Substitutions in an antibody Fv against a phage protein

Target, a phage protein: MERWGVGRMMQTYKVSLCIKFLVSKCDYKIKKHYFVQSINEEEAKNMALKLTRKKPPFKTASIEVEKVEVVV

Starting Fv: VH: EVKLLESGPGLVAPSESLSITCTISGFSLTSNDISWIRQPPGKGLEWLGVIDFDGDTTFNSLFKSRLSITRDNSKSQVFLEMDSLQTDDTAMYYCAKGTGYVPALYWGQGTSVTVSS VL: EIVMTQSPKFMSTSIGDRVNITCKATQNIYFAVTWYQQKPGQSPQALIFLMSTRHTGVPARFTGSGSGTDFTLTINNVKSEDLADYFCLQSWDYPLTFGSGTKLEIK

Co-folded model of the target and the binder:
């Protein structure tokens, strides 16, 4: 028998990002997505942004969250 | 004008600790990354770790957490500490300035460290 | 960890020649490669960053190219002052990793 507390439901989110590089004469765009276990959309977004910024070339890049969706 | 200068002990006995100071000028530590790189005699370059503009550190796992990187922004200094030195830690040690997109763009002159009895 | 396989280890060339030095990454690193020159007795100096952008003061005869996993530093019209060791570096992911180096000498 599963017990569900309101507000503490873990779900898998697909977070789709677009990463732009500001220093190039040519704009570079890289599309990435993450599958993240989280309690809500906002935390899933924050986790994906944090993971992306851990990579050296993306530390100061312009990153847009294009989509956040629950994976069922 | 970007400058980096390493200062270290020169000679260290086996099993002792190493401390190297990187003194920088011409840029801010809060806007730039500082990597530590070493070069054993006659060999290639090994990346040791970085302290980024936010003060977060990342270390090369090959050194088994023997490393500590800290900074003093008001003195424009970055510090490398390495524990339990052995003879194969003999190398030229460099600090290097990078940006978010470009690692190690400007290098110091290096400081020689010899680990010997 | 991303391994950078650099070749050749050693190259002997003549003034005026064209030299290619290659690095191959074990995964796609996009543009995240930097090339360094280390002249005898000196610290490394950046030549090319972001795969193909020349650092300030680097002569146009140095060019960088590549795609994904395969990267090339080209030295056109080699000069005597190009006697040095050359290294690539990937900066796609930590730990940052260097190629093993290429020693260029002049015949």
């Amino acid at each position: 028998m599963e017990r569900w507390g309101v507000g503490r439901m873990m779900q898998t989110y697909k977070v789709s990002l677009c990463i732009k590089f500001l220093v190039s004469k040519c704009d570079y765009k890289i599309k990435k997505h993450y599958f993240v276990q989280s309690i809500n959309e906002e935390e899933a977004k924050n986790m994906a942004l944090k993971l992306t910024r851990k990579k050296p070339p993306f530390k100061t890049a312009s990153i847009e969250v294009e989509k956040v969706e629950v994976v069922v | 004008e970007v400058k980096l200068l390493e200062s270290g002990p020169g000679l260290v006995a086996p099993s002792e600790s190493l401390s190297i100071t990187c003194t920088i000028s011409g840029f801010s530590l809060t806007s730039n990354d500082i990597s530590w790189i070493r070069q054993p005699p006659g060999k290639g370059l090994e990346w040791l770790g970085v302290i980024d503009f936010d003060g977060d550190t990342t270390f090369n796992s090959l050194f088994k957490s023997r490393l500590s990187i800290t900074r003093d922004n008001s003195k424009s200094q970055v510090f490398l500490e390495m524990d339990s030195l052995q003879t194969d830690d003999t190398a030229m040690y460099y600090c290097a300035k990078g940006t978010g997109y470009v690692p190690a763009l400007y290098w110091g002159q290096g400081t020689s460290v010899t680990v010997s009895s | 960890e991303i391994v950078m396989t650099q070749s050749p280890k050693f190259m002997s060339t003549s003034i005026g020649d064209r030299v290619n030095i290659t690095c191959k990454a074990t995964q796609n690193i996009y543009f995240a490669v930097t090339w360094y020159q280390q002249k005898p007795g000196q610290s490394p100096q950046a030549l090319i960053f972001l795969m193909s952008t020349r650092h300030t003061g680097v002569p146009a005869r140095f060019t960088g190219s590549g795609s994904g996993t395969d990267f090339t530093l080209t030295i056109n019209n080699v000069k005597s002052e190009d006697l040095a060791d050359y290294f690539c570096l990937q900066s796609w992911d930590y730990p940052l990793t260097f190629g093993s180096g290429t020693k260029l000498e002049i015949k």

The site comprises strand residues Phe21 to Val23 and Tyr28 to Lys32, loop residue Ser24, helical Lys54, and a loop running Lys55, Pro56, Pro57, Phe58, Lys59, Thr60. Target residues have no prefix. Binder residues carry H: or L: for the heavy or light chain, each numbered sequentially.

All structures and outcomes are computed, and none is confirmed by experiment. The starting Fv, the first running best, has no reliably predicted position on the target.

Step 1 changes L:phenylalanine 31 to tyrosine in CDR-L1 and L:threonine 53 to arginine in CDR-L2. Neither has assignable contacts. This binder is predicted to stick about as well as the running best. The added hydroxyl and positive charge leave its placement uncertain.

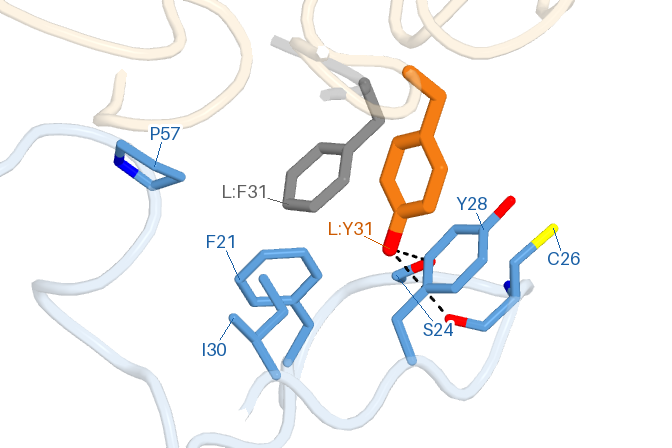
L:phenylalanine 31 to tyrosine, with the old side chain gray, the new one orange, and target residues including Phe21, Tyr28 and Ile30 blue. The close-ups each come from a single predicted structure, whose polar contacts are dashed; the text goes by what most predictions agree on, which may be fewer bonds.

Step 2 pairs H:tyrosine 101 to asparagine in CDR-H3 with L:phenylalanine 31 to tyrosine. Compared with the running best, the predicted binding outcome is a wash. No dependable pose emerges.

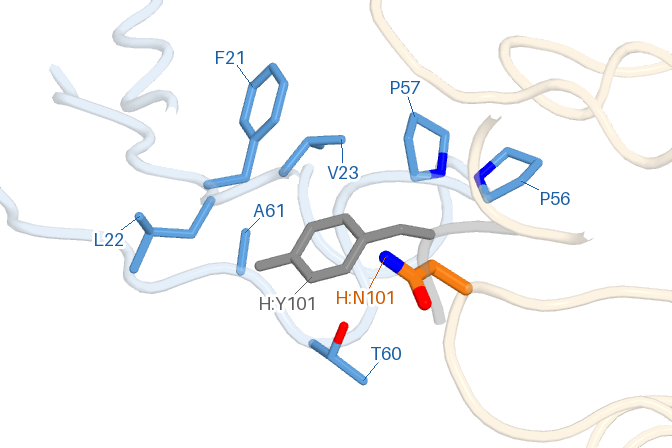
H:tyrosine 101 to asparagine, with target Phe21, Pro57 and Thr60.

Step 3 changes L:aspartate 93 to asparagine and L:tyrosine 94 to histidine in CDR-L3. Predicted binding suffers. The lost charge or the smaller ring may matter, but there are no reliable contacts to explain it.

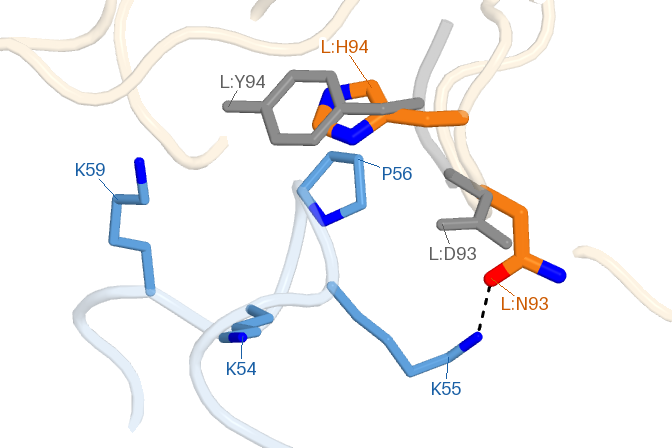
L:aspartate 93 to asparagine and L:tyrosine 94 to histidine, with target Lys55, Pro56 and Lys59.

Step 4 combines H:tyrosine 101 to asparagine with L:methionine 51 to arginine in CDR-L2. The modelled consequence for complex formation is little difference. Placement stays unresolved, and the starting Fv remains the running best.

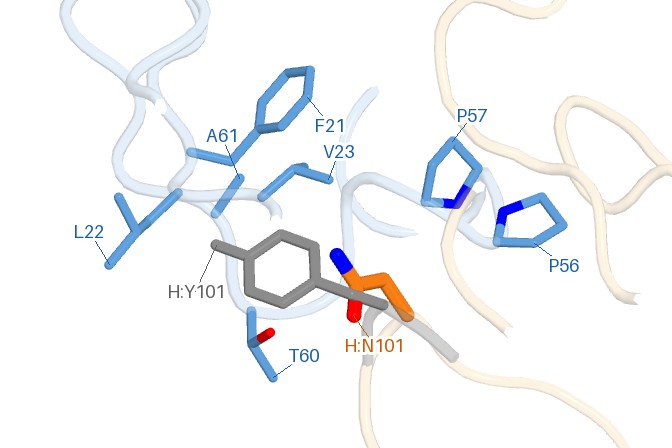
H:tyrosine 101 to asparagine, with target Val23, Pro57 and Thr60.

Step 5 changes H:glycine 100 to glutamate and H:tyrosine 101 to asparagine. The predicted effect on binding is favorable, and both are carried forward. A credible pose appears: H:Glu100 rests against Thr60, while H:Asn101 touches Pro57 and Thr60 and hydrogen-bonds to the latter. Replacing a flexible glycine may steady CDR-H3. The asparagine brings no gain in its earlier pairings, which suggests that the glutamate or the combination matters.

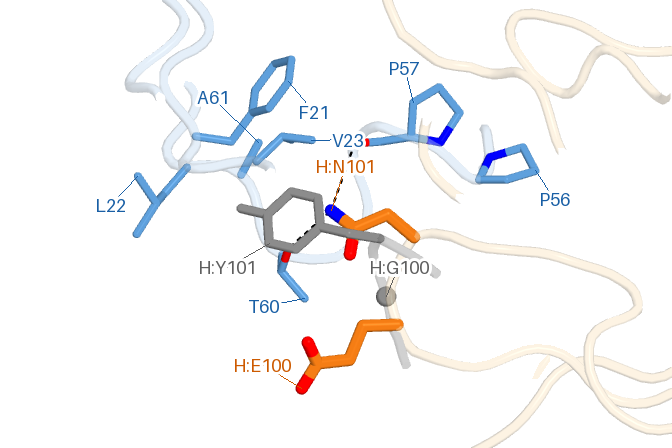
H:glycine 100 to glutamate and H:tyrosine 101 to asparagine, with target Pro57 and Thr60.

Step 6 changes H:proline 103 to tryptophan in CDR-H3 and L:phenylalanine 31 to tyrosine. The proline lies against Pro56, and the phenylalanine against Phe21, Val23, Tyr28 and Pro57. This binder is predicted to stick worse than the running best. Its pose becomes uncertain, perhaps because tryptophan crowds Pro56 or the hydroxyl suits a nonpolar patch poorly.

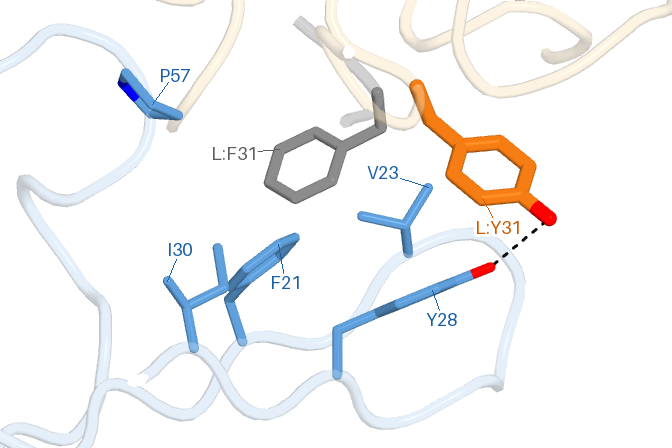
L:phenylalanine 31 to tyrosine, with target Phe21, Val23, Tyr28 and Pro57.

Step 7 repeats L:phenylalanine 31 to tyrosine alongside L:leucine 96 to tryptophan in CDR-L3. The leucine only grazes Pro56. Against the running best, the computed binding outcome is a large loss. The Fv no longer settles reliably. Since step 6 shares the tyrosine, the steeper drop hints that L:96 has little room for a bulky ring.

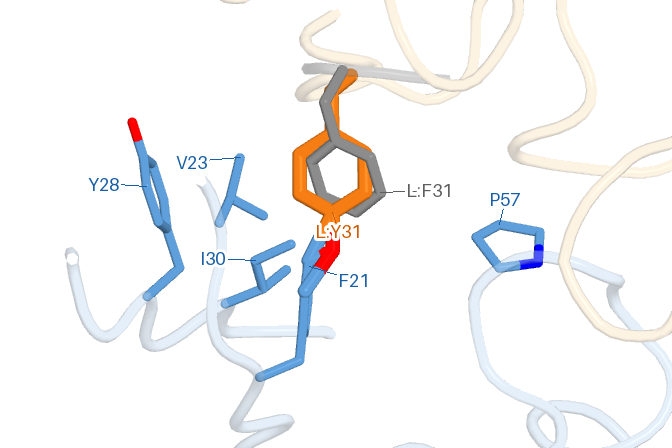
L:phenylalanine 31 to tyrosine, with target Phe21, Tyr28 and Ile30.

Step 8 changes H:aspartate 33 to phenylalanine in CDR-H1 and L:aspartate 93 to leucine. These aspartates form salt bridges with Lys59 and Lys55, respectively. Predicted binding suffers badly. No trustworthy pose remains, plausibly because two lysines now face hydrophobic groups in place of their charge partners.

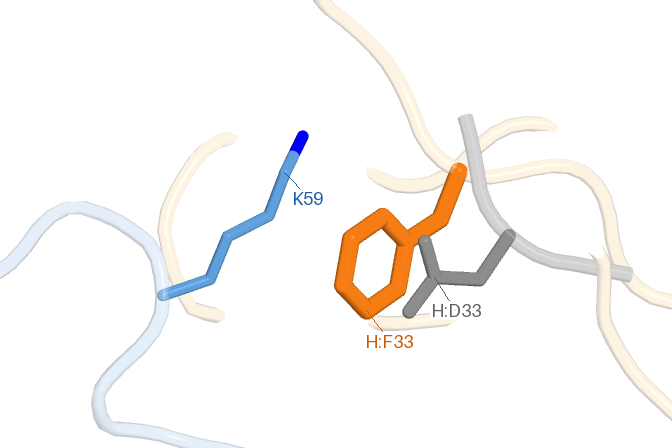
H:aspartate 33 to phenylalanine, with target Lys59.

Step 9 changes L:tryptophan 92 to valine and L:aspartate 93 to tryptophan. The original tryptophan covers Ile30, Pro57 and Phe58, and the aspartate pairs with Lys55. For complex formation, the modelled consequence is a loss. The new contacts are undefined. Moving the large ring one place along CDR-L3 probably sacrifices both packing and charge pairing.

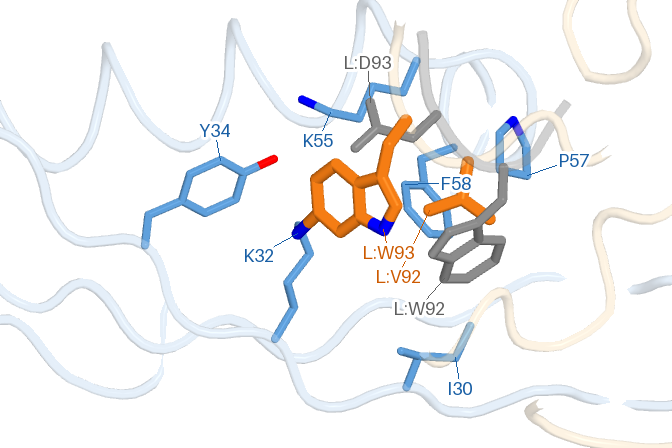
L:tryptophan 92 to valine and L:aspartate 93 to tryptophan, with target Ile30, Lys55 and Phe58.

Step 10 changes L:alanine 32 to isoleucine in CDR-L1 and L:serine 91 to asparagine in CDR-L3. The alanine makes no consistent contact, and the serine sits against Pro56. The computed effect on binding is favorable, and both join the running best.

L:Ile32 reaches Phe21 and Pro57, while L:Asn91 brushes Pro56 and Pro57. The pose shifts: L:Phe31 gains Ile30, L:Leu50 meets Phe21, and L:Ser52 hydrogen-bonds to Tyr28. H:Asp52 and H:Asp56 lose their salt bridges to Lys54, and H:Asn101 loses its packing against Pro57. Broader hydrophobic contact with the strands appears to outweigh these losses.

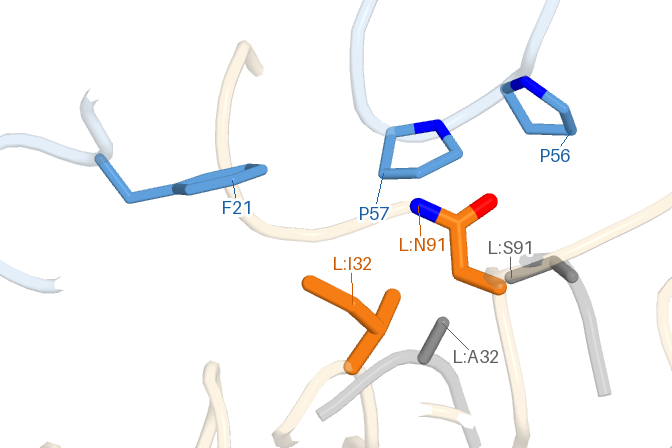
L:alanine 32 to isoleucine and L:serine 91 to asparagine, with target Phe21, Pro56 and Pro57.

Step 11 changes L:asparagine 91 to aspartate and L:tyrosine 94 to lysine. The asparagine skims both prolines, while the tyrosine leans on Pro56 and hydrogen-bonds to Lys59. This binder is expected to stick worse than the running best. L:Asp91 keeps the faint contacts, and L:Lys94 keeps Pro56 without the hydrogen bond. L:Trp92 loses its packing against Ile30, as does L:Leu96 against Pro56. The target's lysines may repel the new one.

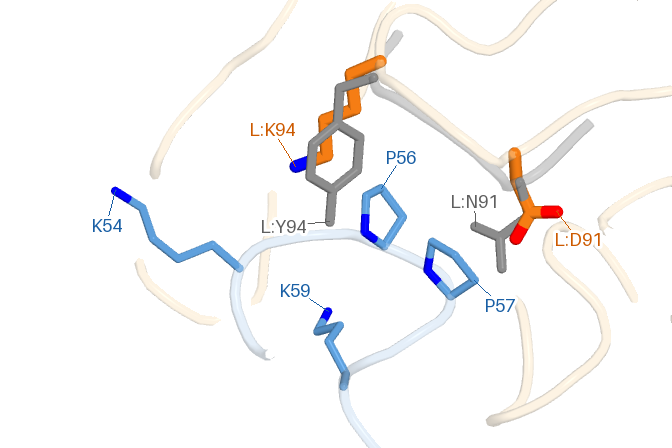
L:asparagine 91 to aspartate and L:tyrosine 94 to lysine, with target Pro56, Pro57 and Lys59.

Step 12 changes L:serine 52 to threonine in CDR-L2 and L:tyrosine 94 to valine. The old residues hydrogen-bond to Tyr28 and Lys59, respectively. Relative to the running best, the predicted binding outcome is a loss. Threonine preserves its bond, but valine keeps only the Pro56 contact. H:Phe53 gains Lys59, and L:Thr53 leaves Val23. All three replacements of L:Tyr94 occur in losing pairs, suggesting that its long, hydroxyl-tipped side chain is useful.

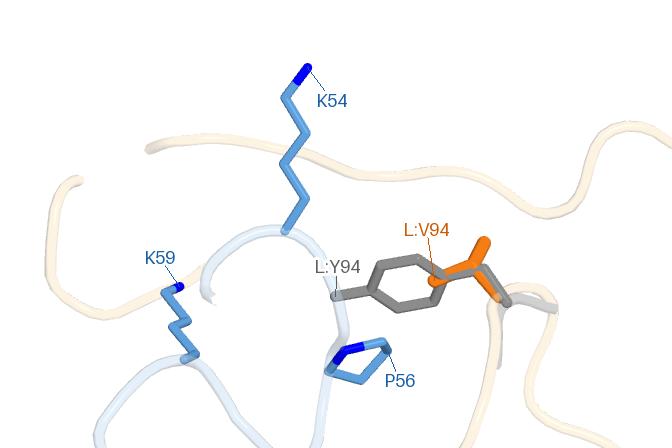
L:tyrosine 94 to valine, with target Lys54, Pro56 and Lys59.

Step 13 changes L:phenylalanine 31 to isoleucine and L:aspartate 93 to phenylalanine. The original ring nestles against Phe21, Tyr28 and Ile30, and the aspartate bridges to Lys55. Modelled binding suffers. Placement becomes doubtful. Isoleucine may cover the strands less well than a flat ring, although removing the acid could also account for the result.

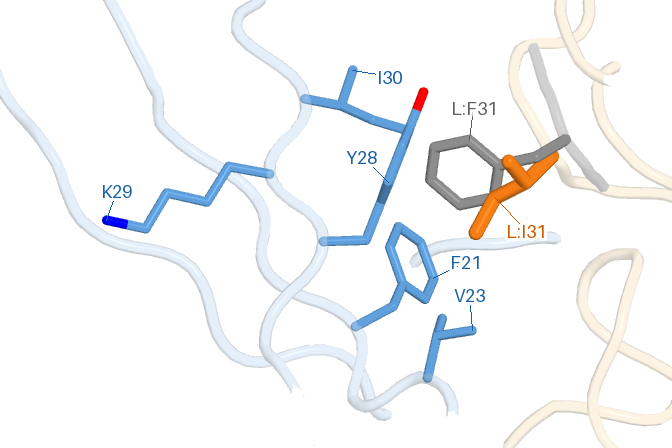
L:phenylalanine 31 to isoleucine, with target Phe21, Tyr28 and Ile30.

Step 14 changes L:isoleucine 32 to serine and L:threonine 53 to isoleucine. L:Ile32 touches Phe21 and Pro57, and L:Thr53 touches Val23. The predicted consequence for complex formation is a loss. No firm pose survives. A small polar serine probably fills the hydrophobic space poorly, but the threonine's lost hydroxyl may count too.

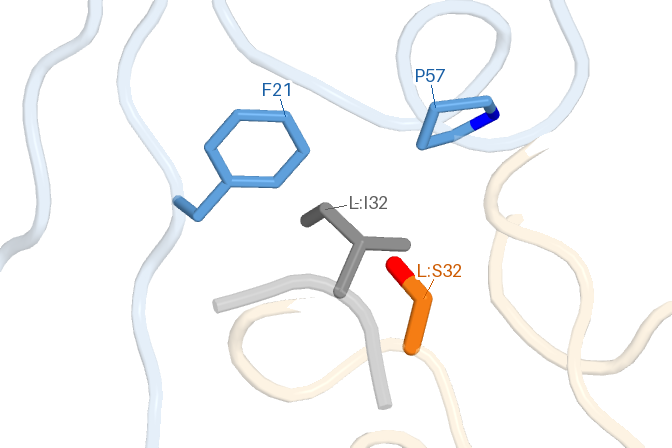
L:isoleucine 32 to serine, with target Phe21 and Pro57.

Step 15 changes H:leucine 105 to methionine in CDR-H3 and L:isoleucine 32 to alanine. The leucine has no persistent target contact, while the isoleucine meets Phe21 and Pro57. The predicted effect on binding is unfavorable.

The methionine likewise finds no lasting partner, and L:Ala32 just reaches Pro57. The pose shifts, and the strand contacts gained by L:Phe31, L:Leu50 and L:Ser52 in step 10 disappear. Salt bridges from H:Asp52 to Lys54 and from H:Asp54 to Lys50 and Lys54 apparently do not compensate. This points to bulk at L:32 supporting the step 10 pose, though an indirect effect of the methionine remains possible.

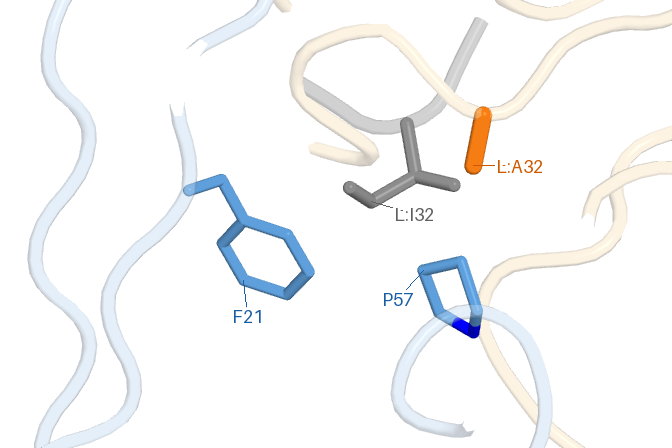
L:isoleucine 32 to alanine, with target Phe21 and Pro57.

Step 16 changes H:aspartate 33 to lysine and H:glutamate 100 to tyrosine. The aspartate forms a salt bridge with Lys59, and the glutamate lightly contacts Thr60 and Ala61. This binder is predicted to stick far better than the running best, and both substitutions are kept.

H:Lys33 hydrogen-bonds to the Pro56 backbone, and H:Tyr100 lies against Thr60. Lys59 finds new partners in CDR-H2, packing against H:Phe53 and forming salt bridges with H:Asp54 and H:Asp56. L:Ile32 loses Phe21 and Pro57, and L:Ser52 loses its bond to Tyr28. The charge reversal may redirect Lys59 toward the two acids while the tyrosine adds contact surface, but their contributions cannot be separated.

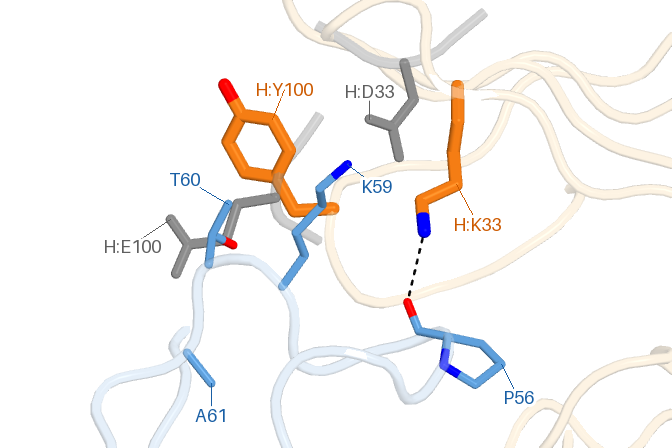
H:aspartate 33 to lysine and H:glutamate 100 to tyrosine, with target Pro56, Lys59 and Thr60.

The step 16 design is the best overall, with a confidently modelled interface and far better predicted binding than the start. It carries H:Lys33, H:Tyr100, H:Asn101, L:Ile32 and L:Asn91.

Final Fv: VH: EVKLLESGPGLVAPSESLSITCTISGFSLTSNKISWIRQPPGKGLEWLGVIDFDGDTTFNSLFKSRLSITRDNSKSQVFLEMDSLQTDDTAMYYCAKGTYNVPALYWGQGTSVTVSS VL: EIVMTQSPKFMSTSIGDRVNITCKATQNIYFIVTWYQQKPGQSPQALIFLMSTRHTGVPARFTGSGSGTDFTLTINNVKSEDLADYFCLQNWDYPLTFGSGTKLEIK

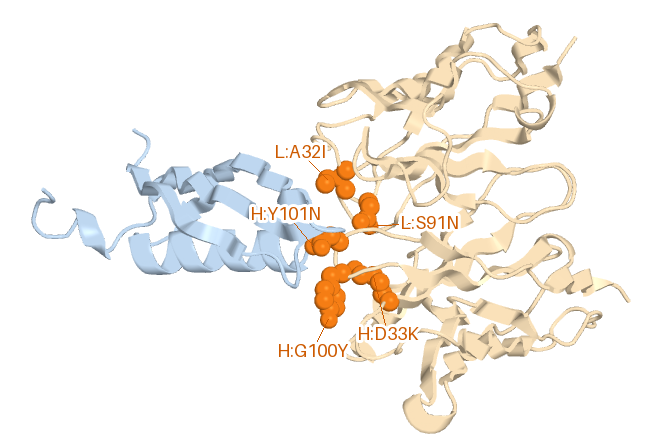
The whole final complex, with the target pale blue, the binder pale orange, and side chains that differ from the start as orange spheres.

The predictions favor a binder that covers the target's strands with aromatic and aliphatic side chains. In the final model, L:Phe31 spans Phe21 and Tyr28 to Ile30, L:Tyr30 and L:Ile32 meet Ile30, and L:Trp92 reaches Lys32, Lys55 and Phe58. L:Phe49, L:Leu50 and H:Val102 gather around Val23, and L:Thr53 hydrogen-bonds to Tyr28.

Along the target's loop, they favor acids at L:93 for Lys55 and at H:54 and H:56 for Lys59, with hydrogen-bond donors at H:33 and H:101 for the backbones of Pro56 and Pro57. Aromatic rings at H:53 and H:100 cover Thr60, while L:Tyr94 and L:Leu96 cover Pro56.

Because every step pairs two substitutions, the preferences at single positions are inferences. The predictions argue against shrinking L:Ile32 or L:Trp92, replacing L:Phe31 or L:Tyr94, removing the charge of L:Asp93, and placing phenylalanine at H:33 or tryptophan at H:103 or L:96.